# Substitutions in a minibinder against a Portibacter N-acetyltransferase

The target is an N-acetyltransferase from Portibacter.

Target sequence: MTLHISFNEYLTLKLIIMDIEFEEYAFATPFYALSVTLRDQVLRAPLGLEFKLADLQEEWKDIHLGAFVDDQLCACLVLCKVDEHTIKMRQVAVHDDMQGRGIGSKLVLYAEQVAKDRNYKAIILNARDTAVNFYKSLNYTSVGKPFTEVGIPHLKMKKAI

Starting binder: MIYTKKEVKELFEKFRKEYGENITPNQLTKAILKLLSEEQRKNVFKKKGRIEYQKELEKRKKR

Predicted structure:
């Protein structure tokens, strides 16, 4: 869809877009370490959960994606292969200071394009119940019944890409 | 991937010996930053340094 915008609106949108950089970074780099810190702050510390080295070690094959604003990692997620056609999206975290700016949805859309480029046909995820409406707004649909993981209700969701 | 499975295993065994199985995010950051030179650590979180570090790692994995 083509947007009809004024020249000044175009410049404003361009500056907003230029402020956010989406990147894939390698496992066990400083950027990966930043992502573990962000995931801890957003997803684990509020629940009193700790990272185990064994769990982090298993992410070495995964695709690590982040959104950077002014050289700061503001959102991240992990894509891990399920099979030749399906990839799982995990550990979606958006910095509290960046909530409400659409960064999470933009990062998820970036991740979908990365998965498409690698010939995956579907993304699955386990959404916390509080995030289900966010993923529904991005055209993910529920699969099966709710379940509990780490003491929190979750719902499996899927999108054909 | 810049690391082989064997390299990851060896690296994480070093982390485990130093910090134990329940690593904190701060400890992980320290452990990973020790893999960089002082010059790399000074600049790696800035855009230019980030790009340079990623390019160096990609050269390594091609060889």
């Amino acid at each position: 869809m083509t947007l009809h915008i004024s020249f000044n609106e175009y410049l404003t949108l361009k500056l907003i877009i230029m402020d956010i950089e989406f990147e894939e970074y390698a496992f066990a780099t400083p950027f990966y370490a930043l992502s573990v810190t962000l995931r801890d702050q957003v997803l684990r510390a509020p629940l009193g959960l700790e990272f185990k080295l064994a769990d982090l070690q298993e992410e070495w094959k995964d695709i690590h994606l982040g959104a950077f604003v002014d050289d700061q990692l503001c959102a991240c997620l992990v894509l891990c292969k399920v099979d030749e056609h399906t990839i799982k999206m995990r550990q979606v975290a958006v910095h509290d200071d960046m909530q409400g700016r659409g960064i999470g949805s933009k990062l998820v859309l970036y991740a979908e394009q990365v998965a498409k480029d690698r010939n995956y046909k579907a993304i699955i995820l386990n959404a916390r119940d509080t995030a289900v409406n966010f993923y529904k707004s991005l055209n993910y649909t529920s699969v099966g019944k709710p379940f509990t993981e780490v003491g929190i209700p979750h719902l499996k969701m899927k999108k054909a890409i | 991937m810049i690391y082989t499975k064997k390299e990851v295993k060896e690296l994480f065994e070093k982390f485990r010996k130093e910090y134990g199985e329940n690593i904190t995010p701060n400890q992980l950051t320290k452990a990973i930053l020790k893999l960089l030179s002082e010059e790399q650590r000074k600049n790696v979180f800035k855009k230019k340094g980030r790009i340079e570090y990623q390019k160096e790692l990609e050269k390594r994995k091609k060889r």

All structures and outcomes here are computed: a model's score of the predicted interface judges each trial, and nothing is measured.

## Trial 1: R16K/K47L

R16K/K47L is predicted to be harmful, so the starting design remains the template, the best design so far. In the binder's first helix, Arg16 rests against target Leu53 and hydrogen bonds to Gln57, whereas the shorter lysine only grazes Leu53. In the fourth helix, Leu47 keeps a backbone hydrogen bond to target Asp71 but cannot replace the salt bridge from Lys47 to target Glu21. Either loss could be responsible.

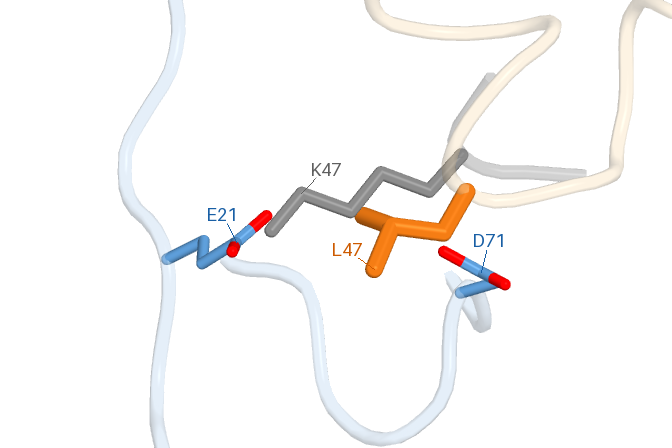
K47L near target Glu21 and Asp71, with the old side chain in gray, the new one in orange and target residues in blue. Throughout, dashed lines are the polar contacts of just the one model drawn; the text goes by what most predictions agree on, which may be fewer bonds.

## Trial 2: M1P/K5E

Predicted binding is improved by M1P/K5E, and this design becomes the template. At the binder's N-terminus, Met1 touches target Trp60 and Lys61, while proline touches only Trp60. Position 5 stays against Trp60 despite its charge reversal, and binder Val8 gains contact with target Gln57. Glutamate near the start of a helix often stabilizes it, which may help, but the contacts do not clearly explain the gain.

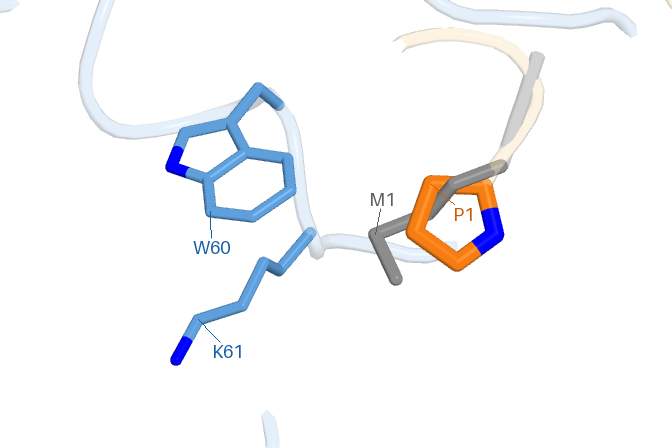
M1P beside target Trp60 and Lys61.

## Trial 3: I23M/F45Y

I23M/F45Y is predicted to be harmless, bringing no clear change, and the template stays. Both positions lie in binder loops. Met23 still covers target Leu53 but lacks the backbone hydrogen bond that Ile23 makes with Phe51. Tyr45 keeps the phenylalanine's contacts with target Pro30 and Leu34 while losing Phe31. Both substitutions may be tolerated, or their effects may cancel.

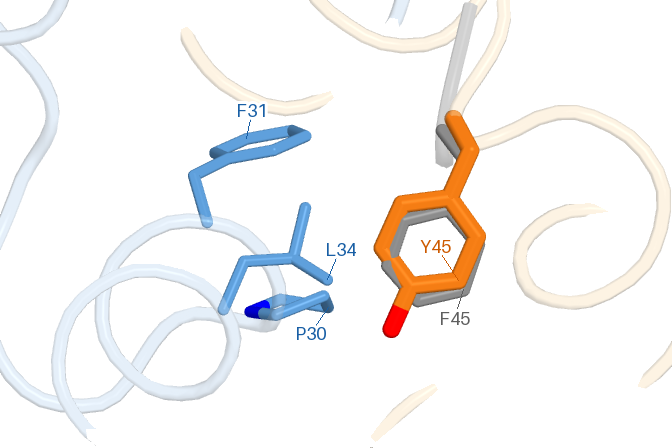
F45Y with target Pro30, Phe31 and Leu34.

## Trial 4: F12Q/L35E

F12Q/L35E is predicted to diminish binding greatly. Binder Phe12, in the first helix, fits among target Phe27, Leu53, Leu56 and Gln57. Glutamine reaches only Gln57, and binder Arg16 loses its contacts too. Binder Leu35 merely brushes target Ala28 and glutamate makes no lasting contact, so removing the ring from a largely hydrophobic patch is the likelier cause.

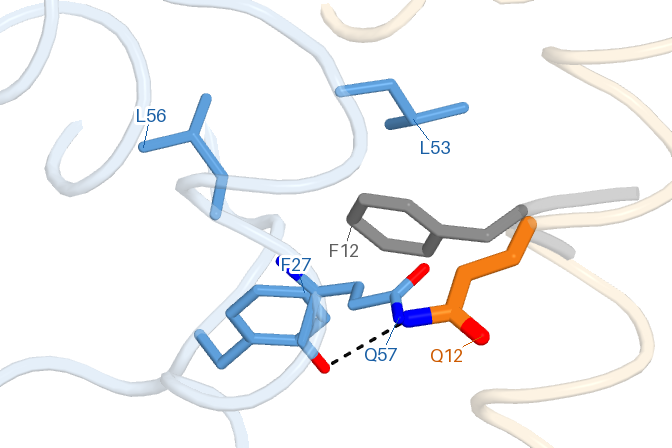
F12Q among target Phe27, Leu53, Leu56 and Gln57.

## Trial 5: I32N/F45N

This pair is far inferior by the score. Ile32, in the binder's second helix, spans target Ala28, Thr29, Pro30 and Ala33. Asparagine adds a hydrogen bond to the Thr29 backbone but gives up Ala28 and Pro30. Binder Asn45 largely abandons the phenylalanine's site on target Pro30, Phe31 and Leu34. One hydrogen bond seems poor compensation for so much nonpolar packing.

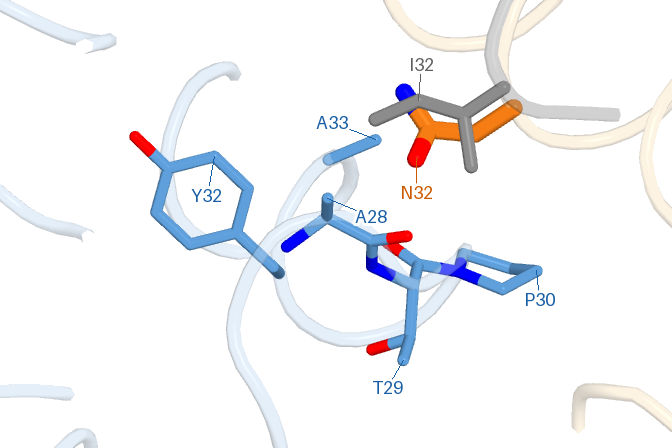
I32N with target Ala28, Thr29, Pro30 and Ala33.

## Trial 6: I2M/R16N

Predicted binding is reduced with I2M/R16N. Binder position 2 contacts target Ala26 either way. Asn16, like lysine earlier, loses the hydrogen bond to target Gln57 and most contact with Leu53, and in both trials binder Glu21 lets go of the target's Ala54 backbone. Arginine's reach and its hydrogen-bonding tip probably both matter.

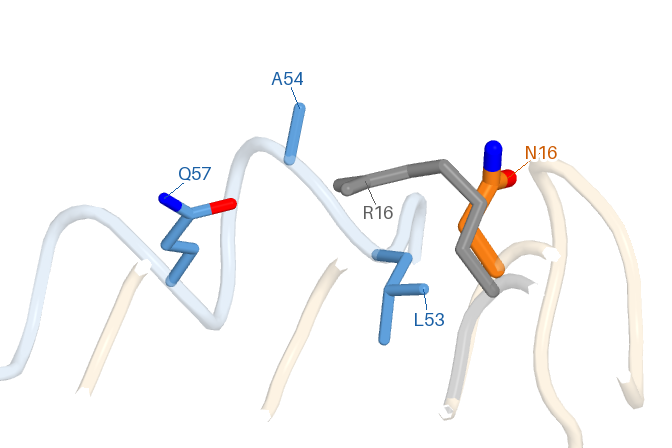
R16N near target Leu53, Ala54 and Gln57.

## Trial 7: F45Y/Q54M

F45Y/Q54M is predicted to boost binding and is carried forward as the new template. Binder Gln54, in the fourth helix, touches target Tyr25 and hydrogen bonds to the Ala26 backbone. Methionine trades that bond for packing against Tyr25, Ala26 and Phe31, a surface suited to a flexible, nonpolar chain. Binder Tyr45 again holds target Pro30 and Leu34. Methionine is a plausible source of the gain, but tyrosine may share the credit.

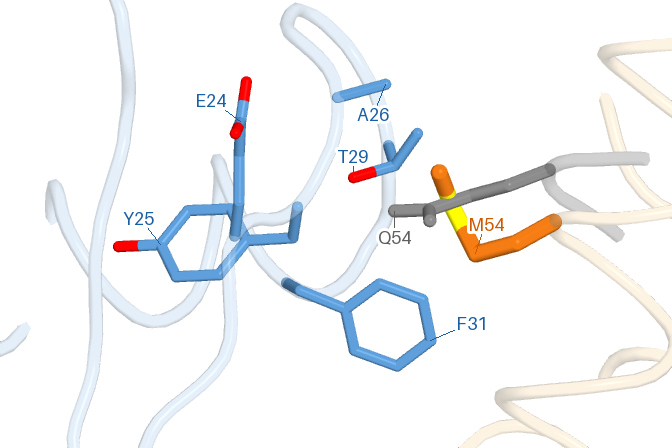
Q54M with target Tyr25, Ala26 and Phe31.

## Trial 8: K9E/F15W

With K9E/F15W, predicted binding is essentially unchanged, and the template is kept. In the binder's first helix, position 9 only skims target Gln57 with either charge, and tryptophan covers Leu53 as Phe15 does. Binder Glu21 loses its side-chain hydrogen bonds to the backbone of target Leu53 and Ala54, with no evident net cost.

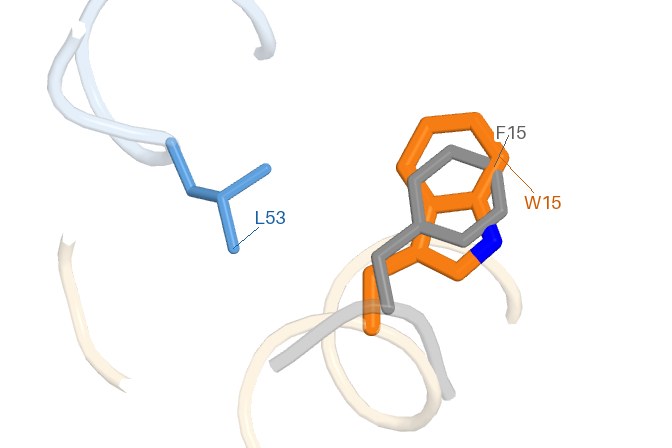
F15W beside target Leu53.

## Trial 9: E5D/Y45L

E5D/Y45L is predicted to be very harmful. Binder Asp5 still meets target Trp60. Leu45 shifts from target Pro30 and Leu34 to Phe31 and Leu34, and binder Met54 loses target Tyr25. Leucine may be a poor stand-in for a flat ring against proline, although aspartate, a weaker helix former than glutamate, could also contribute.

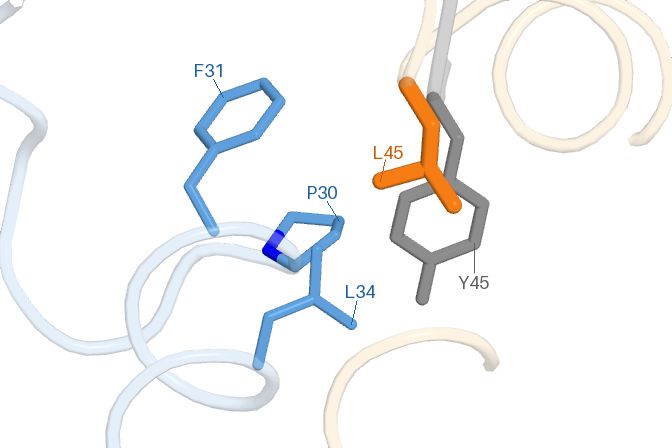
Y45L with target Pro30, Phe31 and Leu34.

## Trial 10: F15W/Y45F

F15W/Y45F is inferior by the score. Binder Trp15 keeps target Leu53, Phe45 keeps Pro30 and Leu34, and binder Glu21 loses the same bonds as in trial 8. Since F15W is tolerated there, tyrosine may be preferable at position 45, unless K9E was masking a cost. The contacts reveal no role for the hydroxyl.

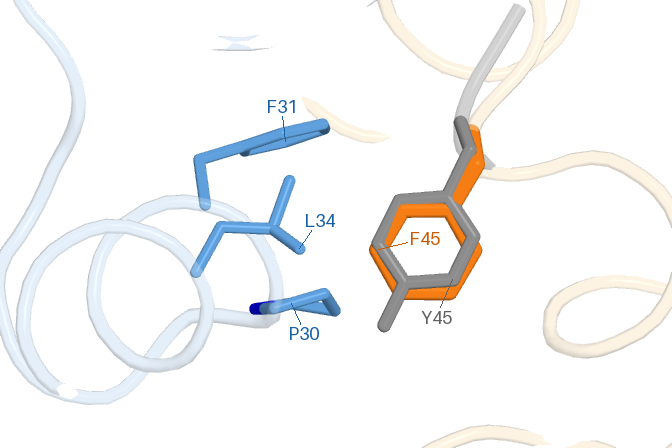
Y45F with target Pro30, Phe31 and Leu34.

## Trial 11: L28M/M54D

Predicted binding is sharply reduced by L28M/M54D. In the binder's second helix, Leu28 lies against target Val36, whereas methionine contacts Leu56 instead. Binder Asp54 loses all of the methionine's contacts with target Tyr25, Ala26 and Phe31. A short, charged side chain probably suits that aromatic surface badly, though the shift at position 28 may add to the damage.

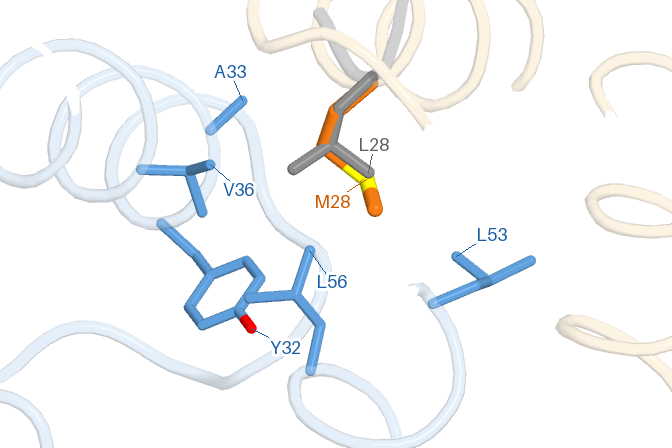
L28M near target Val36 and Leu56.

## Trial 12: F12Y/M54F

The design with F12Y/M54F is far inferior by the score. Binder Tyr12 retains all four target partners, Phe27, Leu53, Leu56 and Gln57, while Phe54 keeps Tyr25 and Phe31 but loses Ala26. So small a change in contacts does not explain the drop. A hydroxyl may be awkward to bury at position 12, or a rigid ring may fit position 54 less well than methionine.

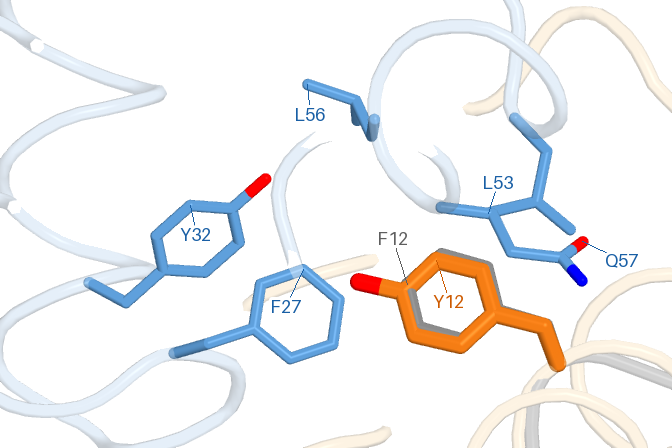
F12Y among target Phe27, Leu53, Leu56 and Gln57.

## Trial 13: I2L/Y45I

I2L/Y45I is predicted to diminish binding. Binder Leu2 preserves the contact with target Ala26, but Ile45 no longer reaches Pro30, Leu34 or any other target residue consistently. Nearby, binder Val44 loses target Phe31, and binder Lys47 loses its salt bridge to target Glu21. The ring at position 45 appears to help seat this whole segment.

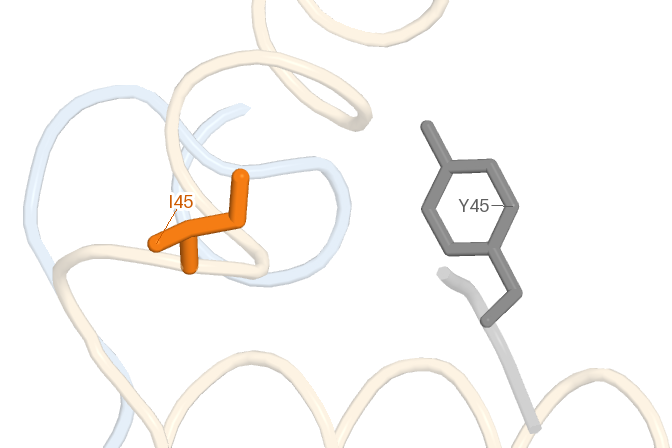
Y45I, with the old binder laid onto the new pose and no target residue close enough to be drawn.

## Trial 14: F12Q/I32M

This combination is predicted to be strongly harmful. Binder Gln12 touches target Leu56 and Gln57 but loses Phe27 and Leu53, and binder Arg16 again loses its hydrogen bond to Gln57. Met32 keeps three of the isoleucine's target partners, dropping only Ala33. The echo of trial 4 points toward the missing Phe12 ring, without clearing I32M.

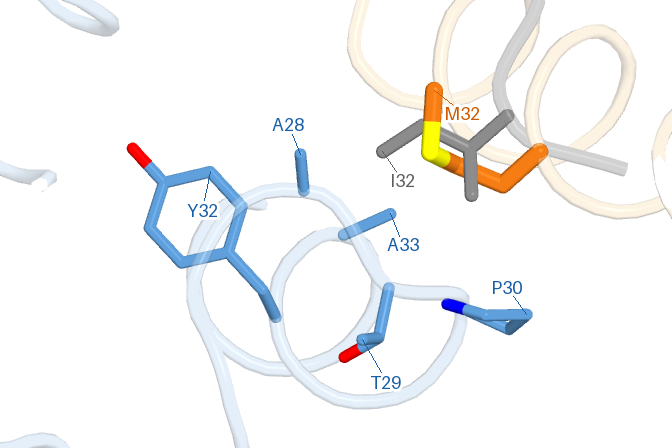
I32M with target Ala28, Thr29, Pro30 and Ala33.

## Trial 15: L28Y/V44A

L28Y/V44A leaves predicted binding much reduced. Binder Tyr28 reaches beyond target Val36 to Tyr32, Ala33 and Leu56, while the smaller Ala44, in a binder loop, keeps Pro30 but loses Phe31. Binder Met54 comes away from target Tyr25 and Ala26, and binder Lys61 approaches the like-charged target Arg118. The bulky tyrosine may gain its contacts by displacing the binder, or the lost valine may matter more.

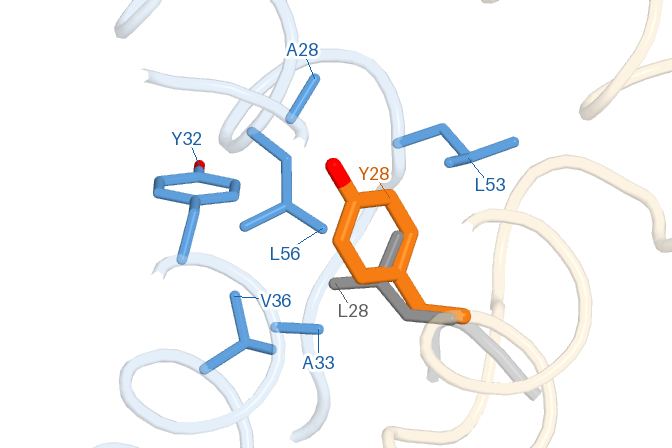
L28Y among target Tyr32, Ala33, Val36 and Leu56.

## Trial 16: F12Y/N22S

F12Y/N22S is predicted to be harmful. Binder Tyr12 again keeps the phenylalanine's partners. In the following loop, Ser22 settles against target Glu50, which Asn22 only brushes, while binder Glu21 loses contacts with target Leu53 and Ala54. Similar losses are tolerated in trial 8, so suspicion falls on the tyrosine hydroxyl, though it is never tested alone.

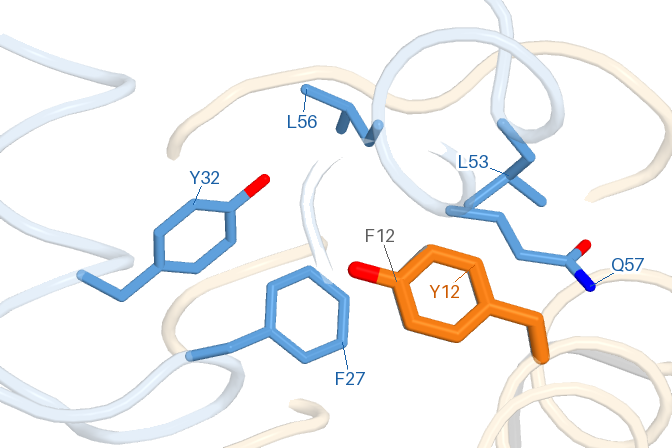
F12Y with target Phe27, Leu53, Leu56 and Gln57.

## Trial 17: F15L/P25I

A large loss of predicted binding follows F15L/P25I. Binder Leu15 still touches target Leu53, and Ile25 keeps the proline's contacts with Thr37, Asp40 and Phe51. Binder Ile23, however, loses its backbone hydrogen bond to target Phe51. That bond also disappears in trial 3 with no net penalty, so it is an incomplete explanation. Proline may shape the start of the second helix, or the Phe15 ring may support the binder's fold.

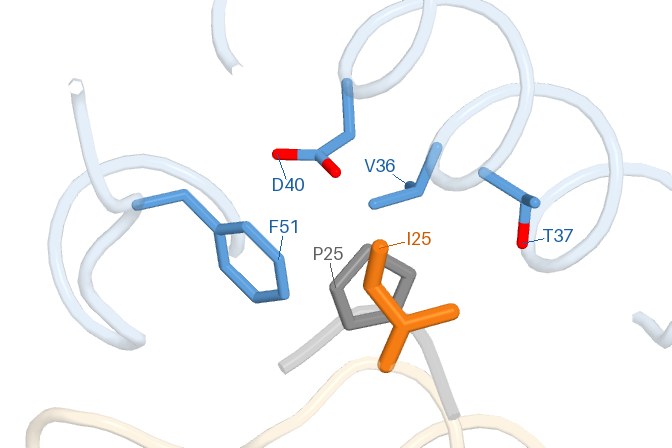
P25I near target Thr37, Asp40 and Phe51.

## Trial 18: L28V/L35F

L28V/L35F is inferior by the score, and the template stands. Binder Val28 keeps target Val36 and adds Ala33, while Phe35 loses the leucine's faint contact with Ala28. The contacts offer little explanation, but valine is less comfortable in a helix than leucine and may unsettle the binder.

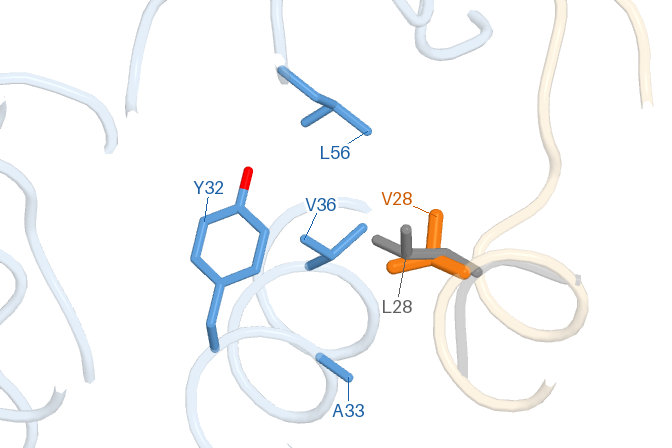
L28V near target Ala33 and Val36.

## The final design

The best design overall comes from trial 7. It carries M1P/K5E/F45Y/Q54M, is far superior to the start by the score, and has a confidently predicted interface.

Final binder: PIYTEKEVKELFEKFRKEYGENITPNQLTKAILKLLSEEQRKNVYKKKGRIEYMKELEKRKKR

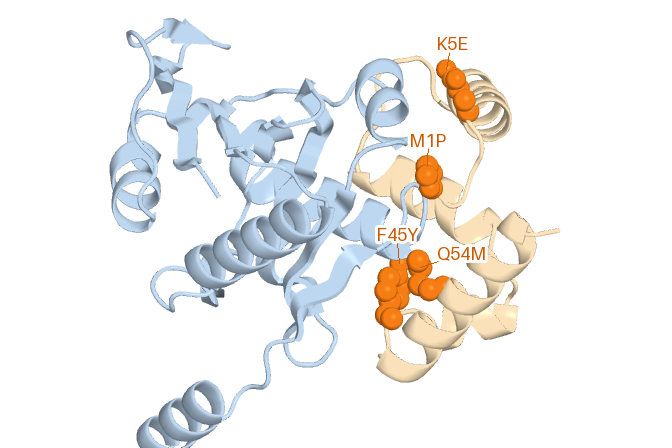
The final complex, with the target in pale blue, the binder in pale orange and the side chains that differ from the start as orange spheres.

## What this target wants from a binder

The predictions favor well-fitted nonpolar side chains on two target surfaces, although paired substitutions leave each individual preference an inference. Around target Phe27, Leu53 and Leu56, they favor phenylalanine at binder position 12, supported by an aromatic residue at 15. Along target Tyr25 to Val36, they favor leucine at binder position 28, isoleucine at 32, valine at 44, a ring at 45, preferably tyrosine, and flexible methionine at 54. Binder Pro25 is worth keeping beside target Phe51, as are Pro1 and Glu5 beside target Trp60.

Polar contacts frame this packing. Binder Arg16 hydrogen bonds to target Gln57, and the binder loop carrying Glu21 and Ile23 pairs with the target backbone at Leu53 and Phe51. The acidic patch of target Glu21, Glu23 and Asp71 is met by positive charge from binder Lys47 and from Arg50, which is never varied.

The predictions disfavor glutamine or tyrosine at binder position 12, shorter side chains at 16, asparagine at 32, non-aromatic residues at 45, and aspartate or phenylalanine at 54. Extra contacts alone are no guide: every design that replaces Leu28 fares worse, even when the new side chain touches more of the target.